# Mutations in a nanobody directed at a YdhG-like protein

The target is a YdhG-like domain-containing protein from Cytophagia.

Target sequence: MQSTKKTVDEILPDLPRREQVLVKRLRYLVLECLPFATEKLVYGVPFYSQNRLICFIWPPSISWGKKKESALEKGVTLGFCQGNLMANEDGILLAENRKQVYCIYFKTLKEVDDEKIKALLYEADMIDGTFRKKK

Starting nanobody, numbered sequentially along the chain: QVQLVESGGGMVQPGGSLRLSCAASGFTFSKYHMSWVRRAPGKGPEWVSTILFKRGLTSYADSVKGRFTISRDNAKNTLYLQMNSLKPEDTALYYCARYVGRYGANGLGHWGQGTQVTVSS

Here is the predicted structure of the unmutated complex.
């Protein structure tokens, strides 16, 4: 019986191994820091939301209508959907040509600094909380 | 060096109001989220409210929502907390804090000395 892929667990086996390892690690950190966020596939990649979209994990092998050559060389993306509201004191979040979404790129697990990534995820969660006024 | 100086505390009756101020120096105030944290007698620190560095977006602990209003004046490097409808359980030492995402309220060296608020019946 075949099914349409609807979950992050279902896409993981299809990723190149080096991307799969990074996505799993980043997903672990996201789920730990955002325990109440909804995880779902958007554009075929993991997105996380609560009051609004918070962040996403974009493996470069999954494309979406964009020029991909330089993005593929950057590795797996952790994107912050409200990145423009983050303090970004160390400048590690990259705006590039984007007004709102800021990103970090990872080629290897060694580049994943757990303490720094958790701090960014906690800040993103706090920022999302400012939208909870849901009238 | 980062300096945060709280003021405006005092003794008030239940139902009363106070306005706390925090004068900030030694950093670019307008680029940081700012928080109020309080410590009741015999208790650890409790987050009260946060205001983002831009767009005036705010959040509050459930225990103070609707009664407290956080604000900032970036031109004066000052953070404020308007506290209305005060209750005895609001009695605490109130600290102005620069948001430090890595360690929360237990961050090093980013707190003022605090201002005492006492609500006595």
């Amino acid at each position: 019986m075949q099914s349409t892929k609807k979950t992050v667990d279902e896409i993981l086996p299809d990723l190149p191994r080096r991307e799969q390892v990074l996505v799993k690690r980043l997903r672990y950190l996201v789920l730990e820091c955002l325990p109440f966020a909804t995880e779902k596939l958007v554009y075929g990649v993991p997105f996380y939301s609560q009051n609004r979209l918070i962040c996403f994990i974009w493996p470069p092998s999954i494309s979406w209508g964009k020029k991909k050559e330089s993005a593929l060389e950057k590795g797996v993306t952790l994107g912050f959907c409200q990145g423009n509201l983050m303090a970004n004191e160390d400048g590690i979040l990259l705006a590039e040509n984007r007004k709102q979404v800021y990103c970090i790129y990872f080629k290897t697990l060694k580049e994943v600094d757990d303490e720094k990534i958790k701090a960014l995820l906690y800040e993103a969660d706090m920022i999302d909380g400012t939208f909870r006024k849901k009238k | 060096q980062v300096q945060l100086v709280e003021s405006g505390g005092g003794m008030v009756q239940p139902g009363g109001s106070l306005r706390l101020s925090c004068a900030a120096s030694g950093f670019t105030f307008s680029k940081y989220h700012m928080s109020w944290v309080r410590r009741a007698p015999g208790k650890g620190p409790e987050w009260v409210s946060t205001i983002l560095f831009k767009r005036g977006l705010t959040s509050y602990a459930d225990s103070v929502k609707g009664r407290f209003t956080i604000s900032r004046d970036n031109a004066k490097n000052t953070l404020y907390l308007q506290m209305n409808s005060l209750k005895p359980e609001d009695t605490a030492l109130y600290y102005c804090a620069r948001y430090v995402g890595r360690y929360g309220a237990n961050g090093l060296g980013h707190w003022g000395q605090g201002t005492q608020v006492t609500v006595s019946s």

None of these nanobodies has been made or assayed, and their structures and binding effects are all predictions.

## Glycine 101 to alanine

The first variant adds a methyl group to the binder's Gly101, a CDR3 residue that only grazes target Ala119. The mutation is expected to enhance affinity and is carried into the baseline, the best design so far. Ala101 packs against Ala119, which suggests that, in this background, the methyl fills a small gap beside the target helix.

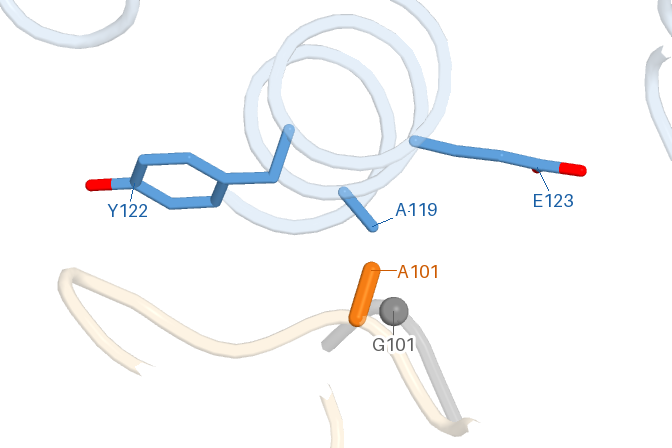
Glycine 101 (gray) to alanine (orange), with target Ala119, Tyr122 and Glu123 in blue. Only one of the repeated predictions is pictured each time, with dashes for its possible hydrogen bonds; the text counts only contacts that most of the models share.

## Tyrosine 99 to methionine

Binder Tyr99, also in CDR3, rests against the target's helical Glu123 and Met126. With methionine here, predicted affinity falls, and tyrosine stays. Met99 only brushes Met126. Binder Ser59 gains contact with target Gly129, but binder Leu52 loses target Leu85 and Met126, and Ala101 loses Ala119. The rigid ring probably supports neighboring contacts as a flexible chain cannot.

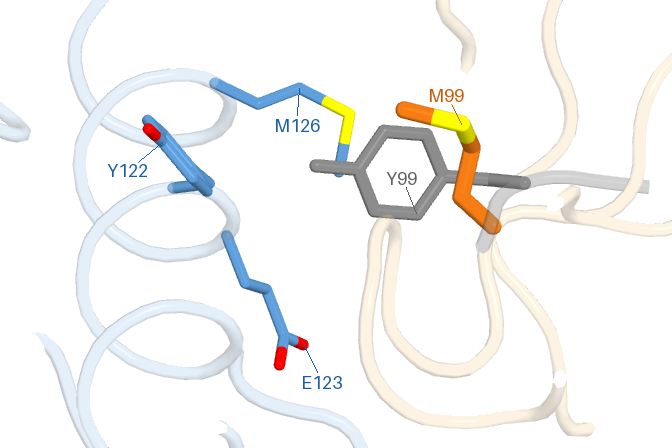
Tyrosine 99 to methionine, with target Tyr122, Glu123 and Met126.

## Tyrosine 99 to phenylalanine

Phenylalanine removes only the hydroxyl from the ring that meets target Glu123 and Met126. Predicted affinity is essentially unchanged, and the baseline keeps tyrosine. Phe99 preserves both contacts, so the aromatic ring appears to be the part that matters.

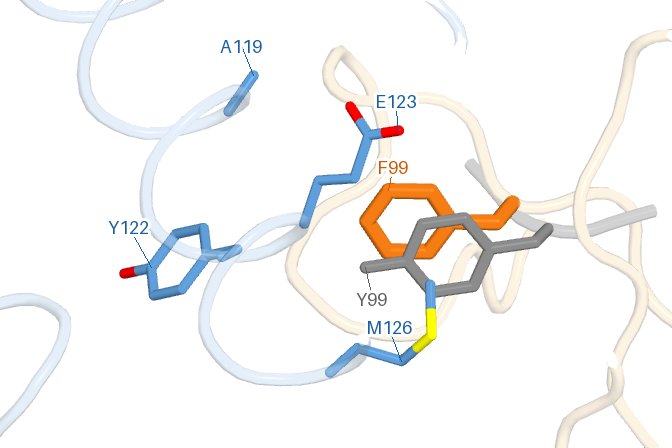
Tyrosine 99 to phenylalanine, with target Ala119, Tyr122, Glu123 and Met126.

## Leucine 57 to serine

In CDR2, binder Leu57 lies against target Thr130 and Phe131. Small, polar serine is strongly disfavored by the calculation and is discarded. Ser57 hardly reaches Thr130 and loses Phe131. The missing nonpolar packing likely outweighs a new hydrogen bond from binder Tyr99 to the backbone of target Glu123.

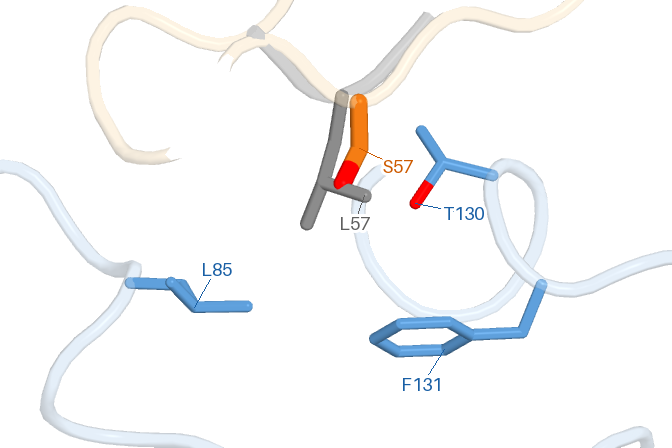
Leucine 57 to serine, with target Leu85, Thr130 and Phe131.

## Leucine 57 to isoleucine

Isoleucine matches the size of the leucine covering target Thr130 and Phe131 but branches nearer the backbone. Predicted affinity falls sharply, so Leu57 remains. Ile57 leaves both partners for target Leu85. Target Arg132 loses its salt bridge to binder Asp62, along with its proximity to the like-charged binder Lys65, while Tyr99 gains a hydrogen bond to the backbone of target Tyr122. Position 57 seems to need leucine's shape as well as its hydrophobicity.

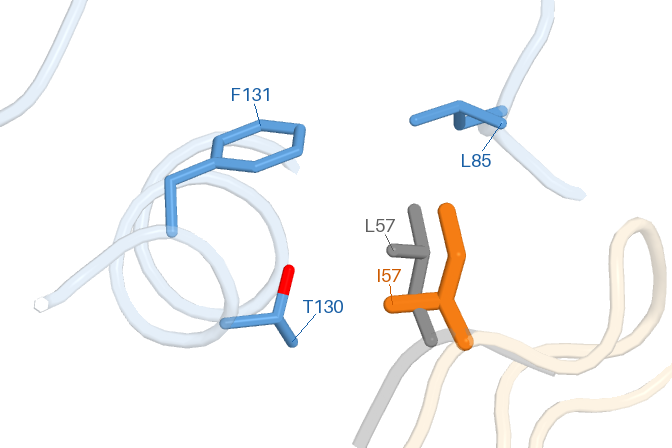
Leucine 57 to isoleucine, with target Leu85, Thr130 and Phe131.

## Lysine 31 to leucine

Binder Lys31, in CDR1, makes only glancing contact with target Ala87. Leucine is expected to reduce affinity and is not adopted. Its contact with Ala87 is equally marginal, so the contacts do not explain the result.

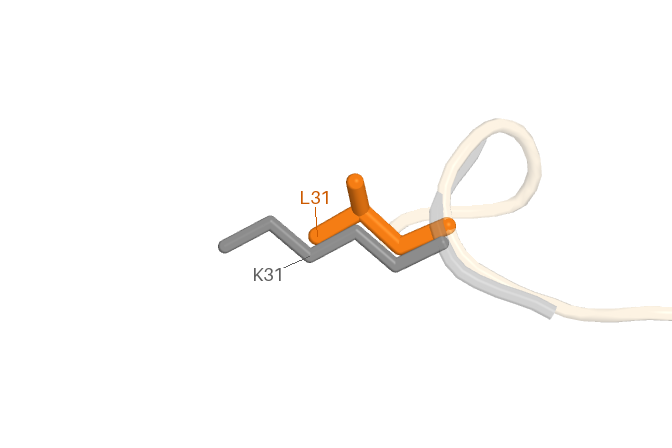
Lysine 31 to leucine, with no target residue near enough to draw.

## Tyrosine 32 to lysine

The neighboring binder Tyr32 packs against Glu89 in a target loop and hydrogen-bonds to it. Lysine leaves predicted affinity about level, and tyrosine is retained. Lys32 keeps the packing and forms a salt bridge with Glu89, apparently exchanging one polar interaction for another of similar worth.

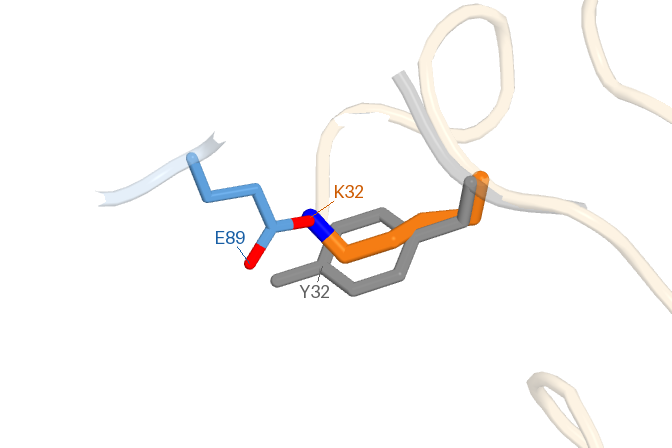
Tyrosine 32 to lysine, with target Glu89.

## Alanine 105 to lysine

Binder Ala105, in CDR3, has no consistent contact with the target. With lysine, predicted affinity rises, and this variant becomes the baseline. Lys105 reaches Asp125 on the target helix. Its length probably extends the interface, while its positive charge suits the acidic partner.

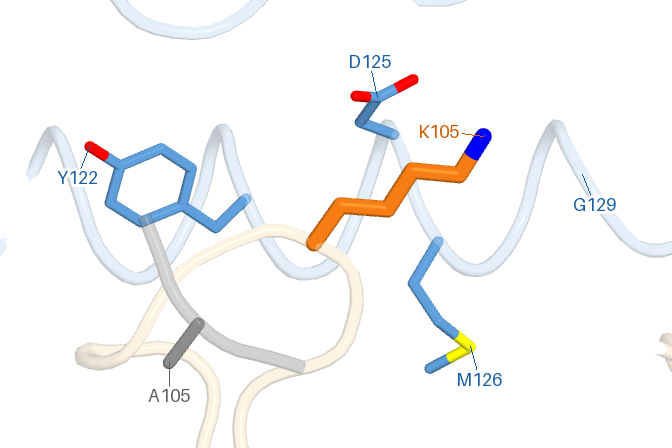
Alanine 105 to lysine, with the earlier binder superimposed on the new pose, beside target Tyr122, Asp125, Met126 and Gly129.

## Valine 100 to aspartate

Binder Val100, another CDR3 residue, also lacks a stable partner on the target. Aspartate is favored by the calculation and joins Ala101 and Lys105 in the baseline. Asp100 makes no lasting target contact either, leaving the gain unexplained, though an effect on the loop's conformation is possible.

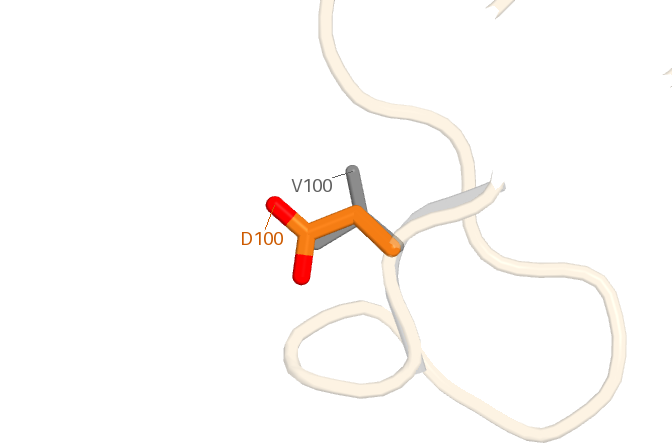
Valine 100 to aspartate, with no target residue near enough to draw.

## Phenylalanine 53 to tyrosine

In the baseline, Phe53 of the binder's CDR2 lies across target Leu85, Met86 and Ala87. Adding a hydroxyl has little effect on predicted affinity, so phenylalanine stays. Tyr53 hydrogen-bonds to the Met86 backbone and still packs against Met86 and Ala87, but gives up Leu85. The gain and loss may cancel.

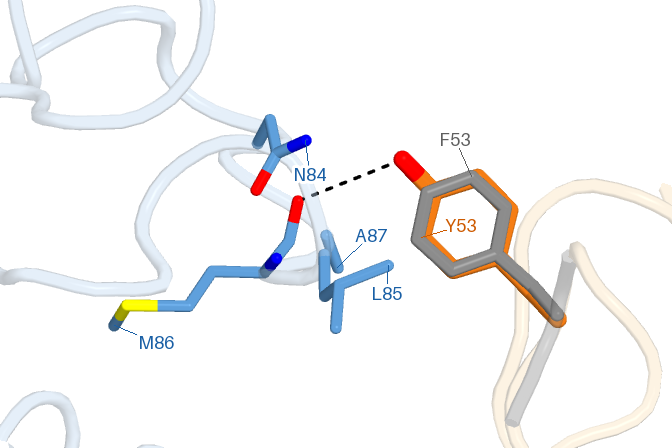
Phenylalanine 53 to tyrosine, with target Asn84, Leu85, Met86 and Ala87.

## Alanine 101 to tyrosine

Binder Ala101 now sits against target Ala119 and Glu123. Tyrosine is expected to reduce affinity greatly and is rejected. Tyr101 contacts target Ala119 and Leu120 and hydrogen-bonds to target Asp90, while binder Arg102 gains a salt bridge with Glu89. However, binder Lys105 shifts to target Tyr122, losing the Asp125 salt bridge and the packing against Asp125 and Met126 that it has in the current baseline. The bulky ring probably rearranges CDR3 at a cost its new contacts cannot repay.

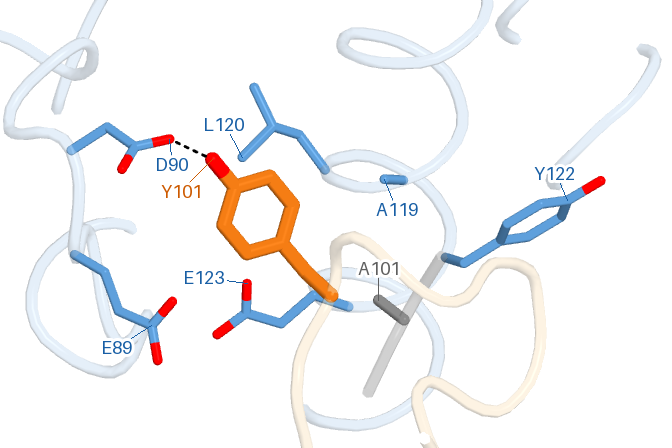
Alanine 101 to tyrosine, with target Glu89, Asp90, Ala119, Leu120, Tyr122 and Glu123.

## Alanine 101 to valine

Valine adds two methyl groups to the alanine that meets target Ala119 and Glu123. The calculation strongly disfavors it, and the baseline stands. Val101 keeps only Glu123, and binder Lys105 again abandons target Asp125 and Met126 for Tyr122. Even modest bulk seems hard to accommodate this close to the backbone.

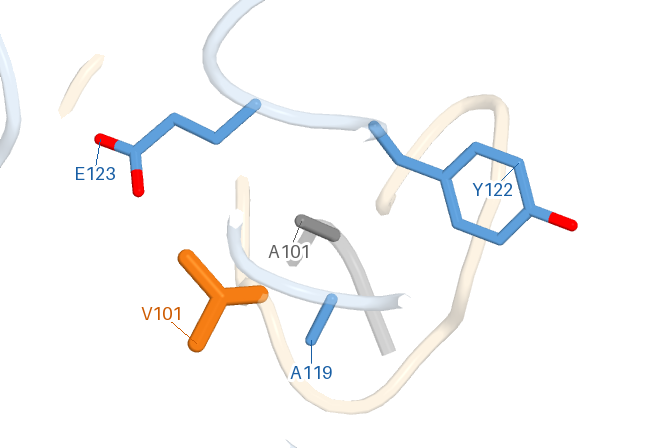
Alanine 101 to valine, with target Ala119, Tyr122 and Glu123.

## Alanine 101 to leucine

Leucine, which branches one carbon farther out, replaces the same alanine against target Ala119 and Glu123. Predicted affinity falls, and alanine is kept. Leu101 holds both contacts, while binder Lys105 retains its salt bridge but no longer packs against target Asp125 or Met126. This milder disturbance may explain why leucine costs less than valine or tyrosine.

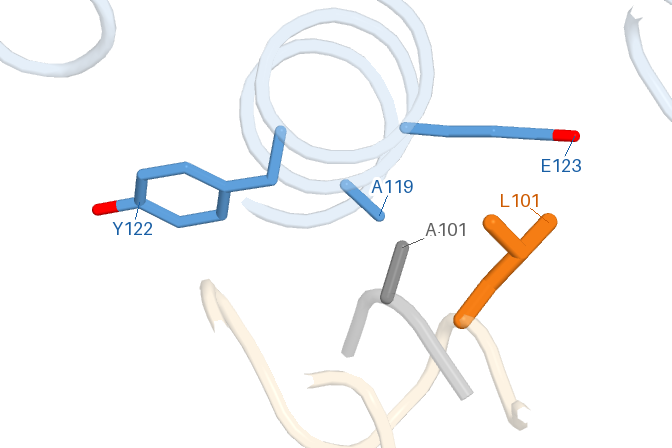
Alanine 101 to leucine, with target Ala119, Tyr122 and Glu123.

## Alanine 101 to glycine

Restoring glycine removes the methyl that touches target Ala119 and Glu123. Predicted affinity stays about the same, and the baseline retains alanine. Gly101 only skims target Ala119 and Tyr122, but binder Tyr99 gains a hydrogen bond to the Tyr122 backbone, which may compensate. Alanine's earlier advantage thus seems to depend on context, fading once Asp100 and Lys105 are present.

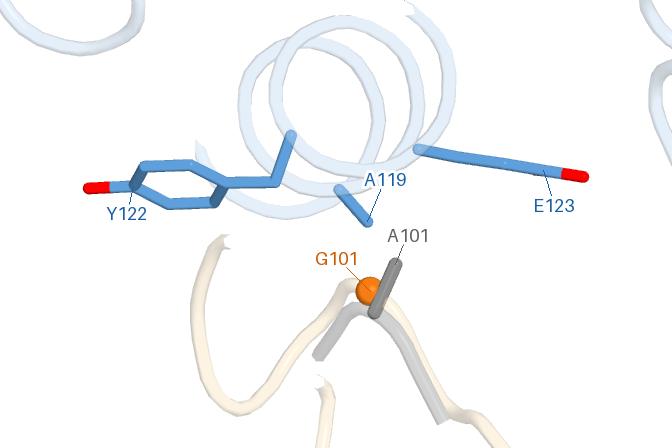
Alanine 101 to glycine, with target Ala119, Tyr122 and Glu123.

## Phenylalanine 53 to proline

Proline replaces the binder's aromatic ring over target Leu85, Met86 and Ala87. The mutation is expected to reduce affinity and is set aside. Pro53 has no persistent target contact. Binder Arg55 leaves Leu85 and approaches the like-charged target Arg52, while binder Lys105 trades target Asp125 for Tyr122. Losing the ring and constraining the backbone probably unsettle the interface beyond CDR2.

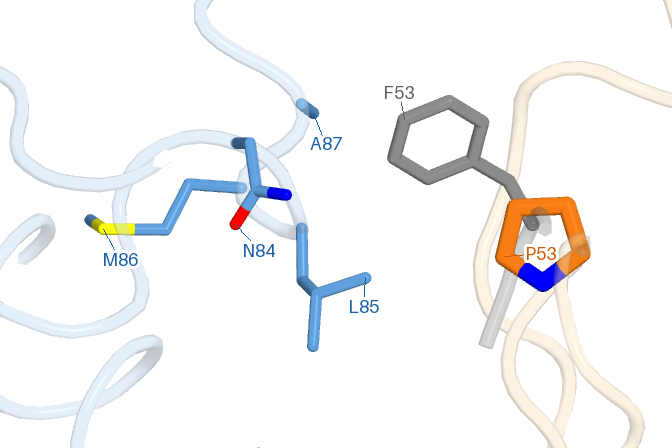
Phenylalanine 53 to proline, with target Asn84, Leu85, Met86 and Ala87.

## The resulting design and the target's preferences

The best design combines valine 100 to aspartate, glycine 101 to alanine and alanine 105 to lysine, all in CDR3. The calculation favors it strongly over the starting nanobody, and its interface is predicted with confidence.

Final sequence: QVQLVESGGGMVQPGGSLRLSCAASGFTFSKYHMSWVRRAPGKGPEWVSTILFKRGLTSYADSVKGRFTISRDNAKNTLYLQMNSLKPEDTALYYCARYDARYGKNGLGHWGQGTQVTVSS

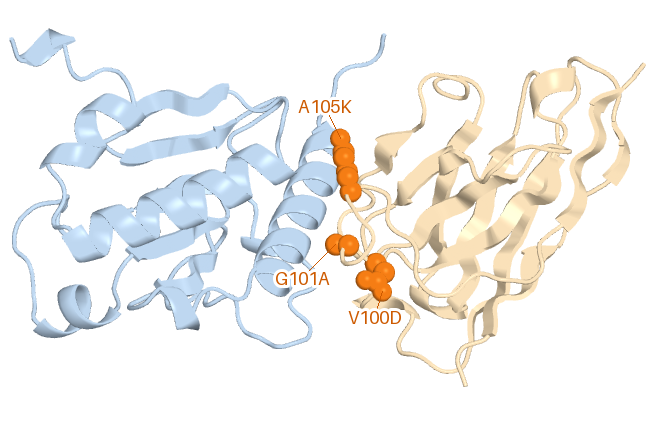
The whole final complex, with the target pale blue, the binder pale orange and side chains that differ from the start as orange spheres.

The predictions favor a binder that covers the target's helical surface from Ala119 to Phe131 together with the segment from Asn84 to Glu89. On the binder, they favor an aromatic ring at 99 against target Glu123 and Met126, leucine at 57 against Thr130 and Phe131, and an aromatic ring at 53 over Met86 and Ala87. Binder His33 and Leu52, never varied, also contact the helix, with His33 hydrogen-bonding to Glu123.

Among the binder's polar positions, lysine at 105 suits target Asp125, and either tyrosine or lysine at 32 serves target Glu89. Aspartate is preferred to valine at 100, and lysine to leucine at 31, for reasons the contacts do not reveal.

Position 101 is best kept as small as alanine or glycine, since each larger residue tried disturbs Lys105. The predictions also argue against methionine at 99, proline at 53, and serine or isoleucine at 57. Across these positions, a side chain that fits without displacing its neighbors appears to matter more than added bulk or hydrophobicity.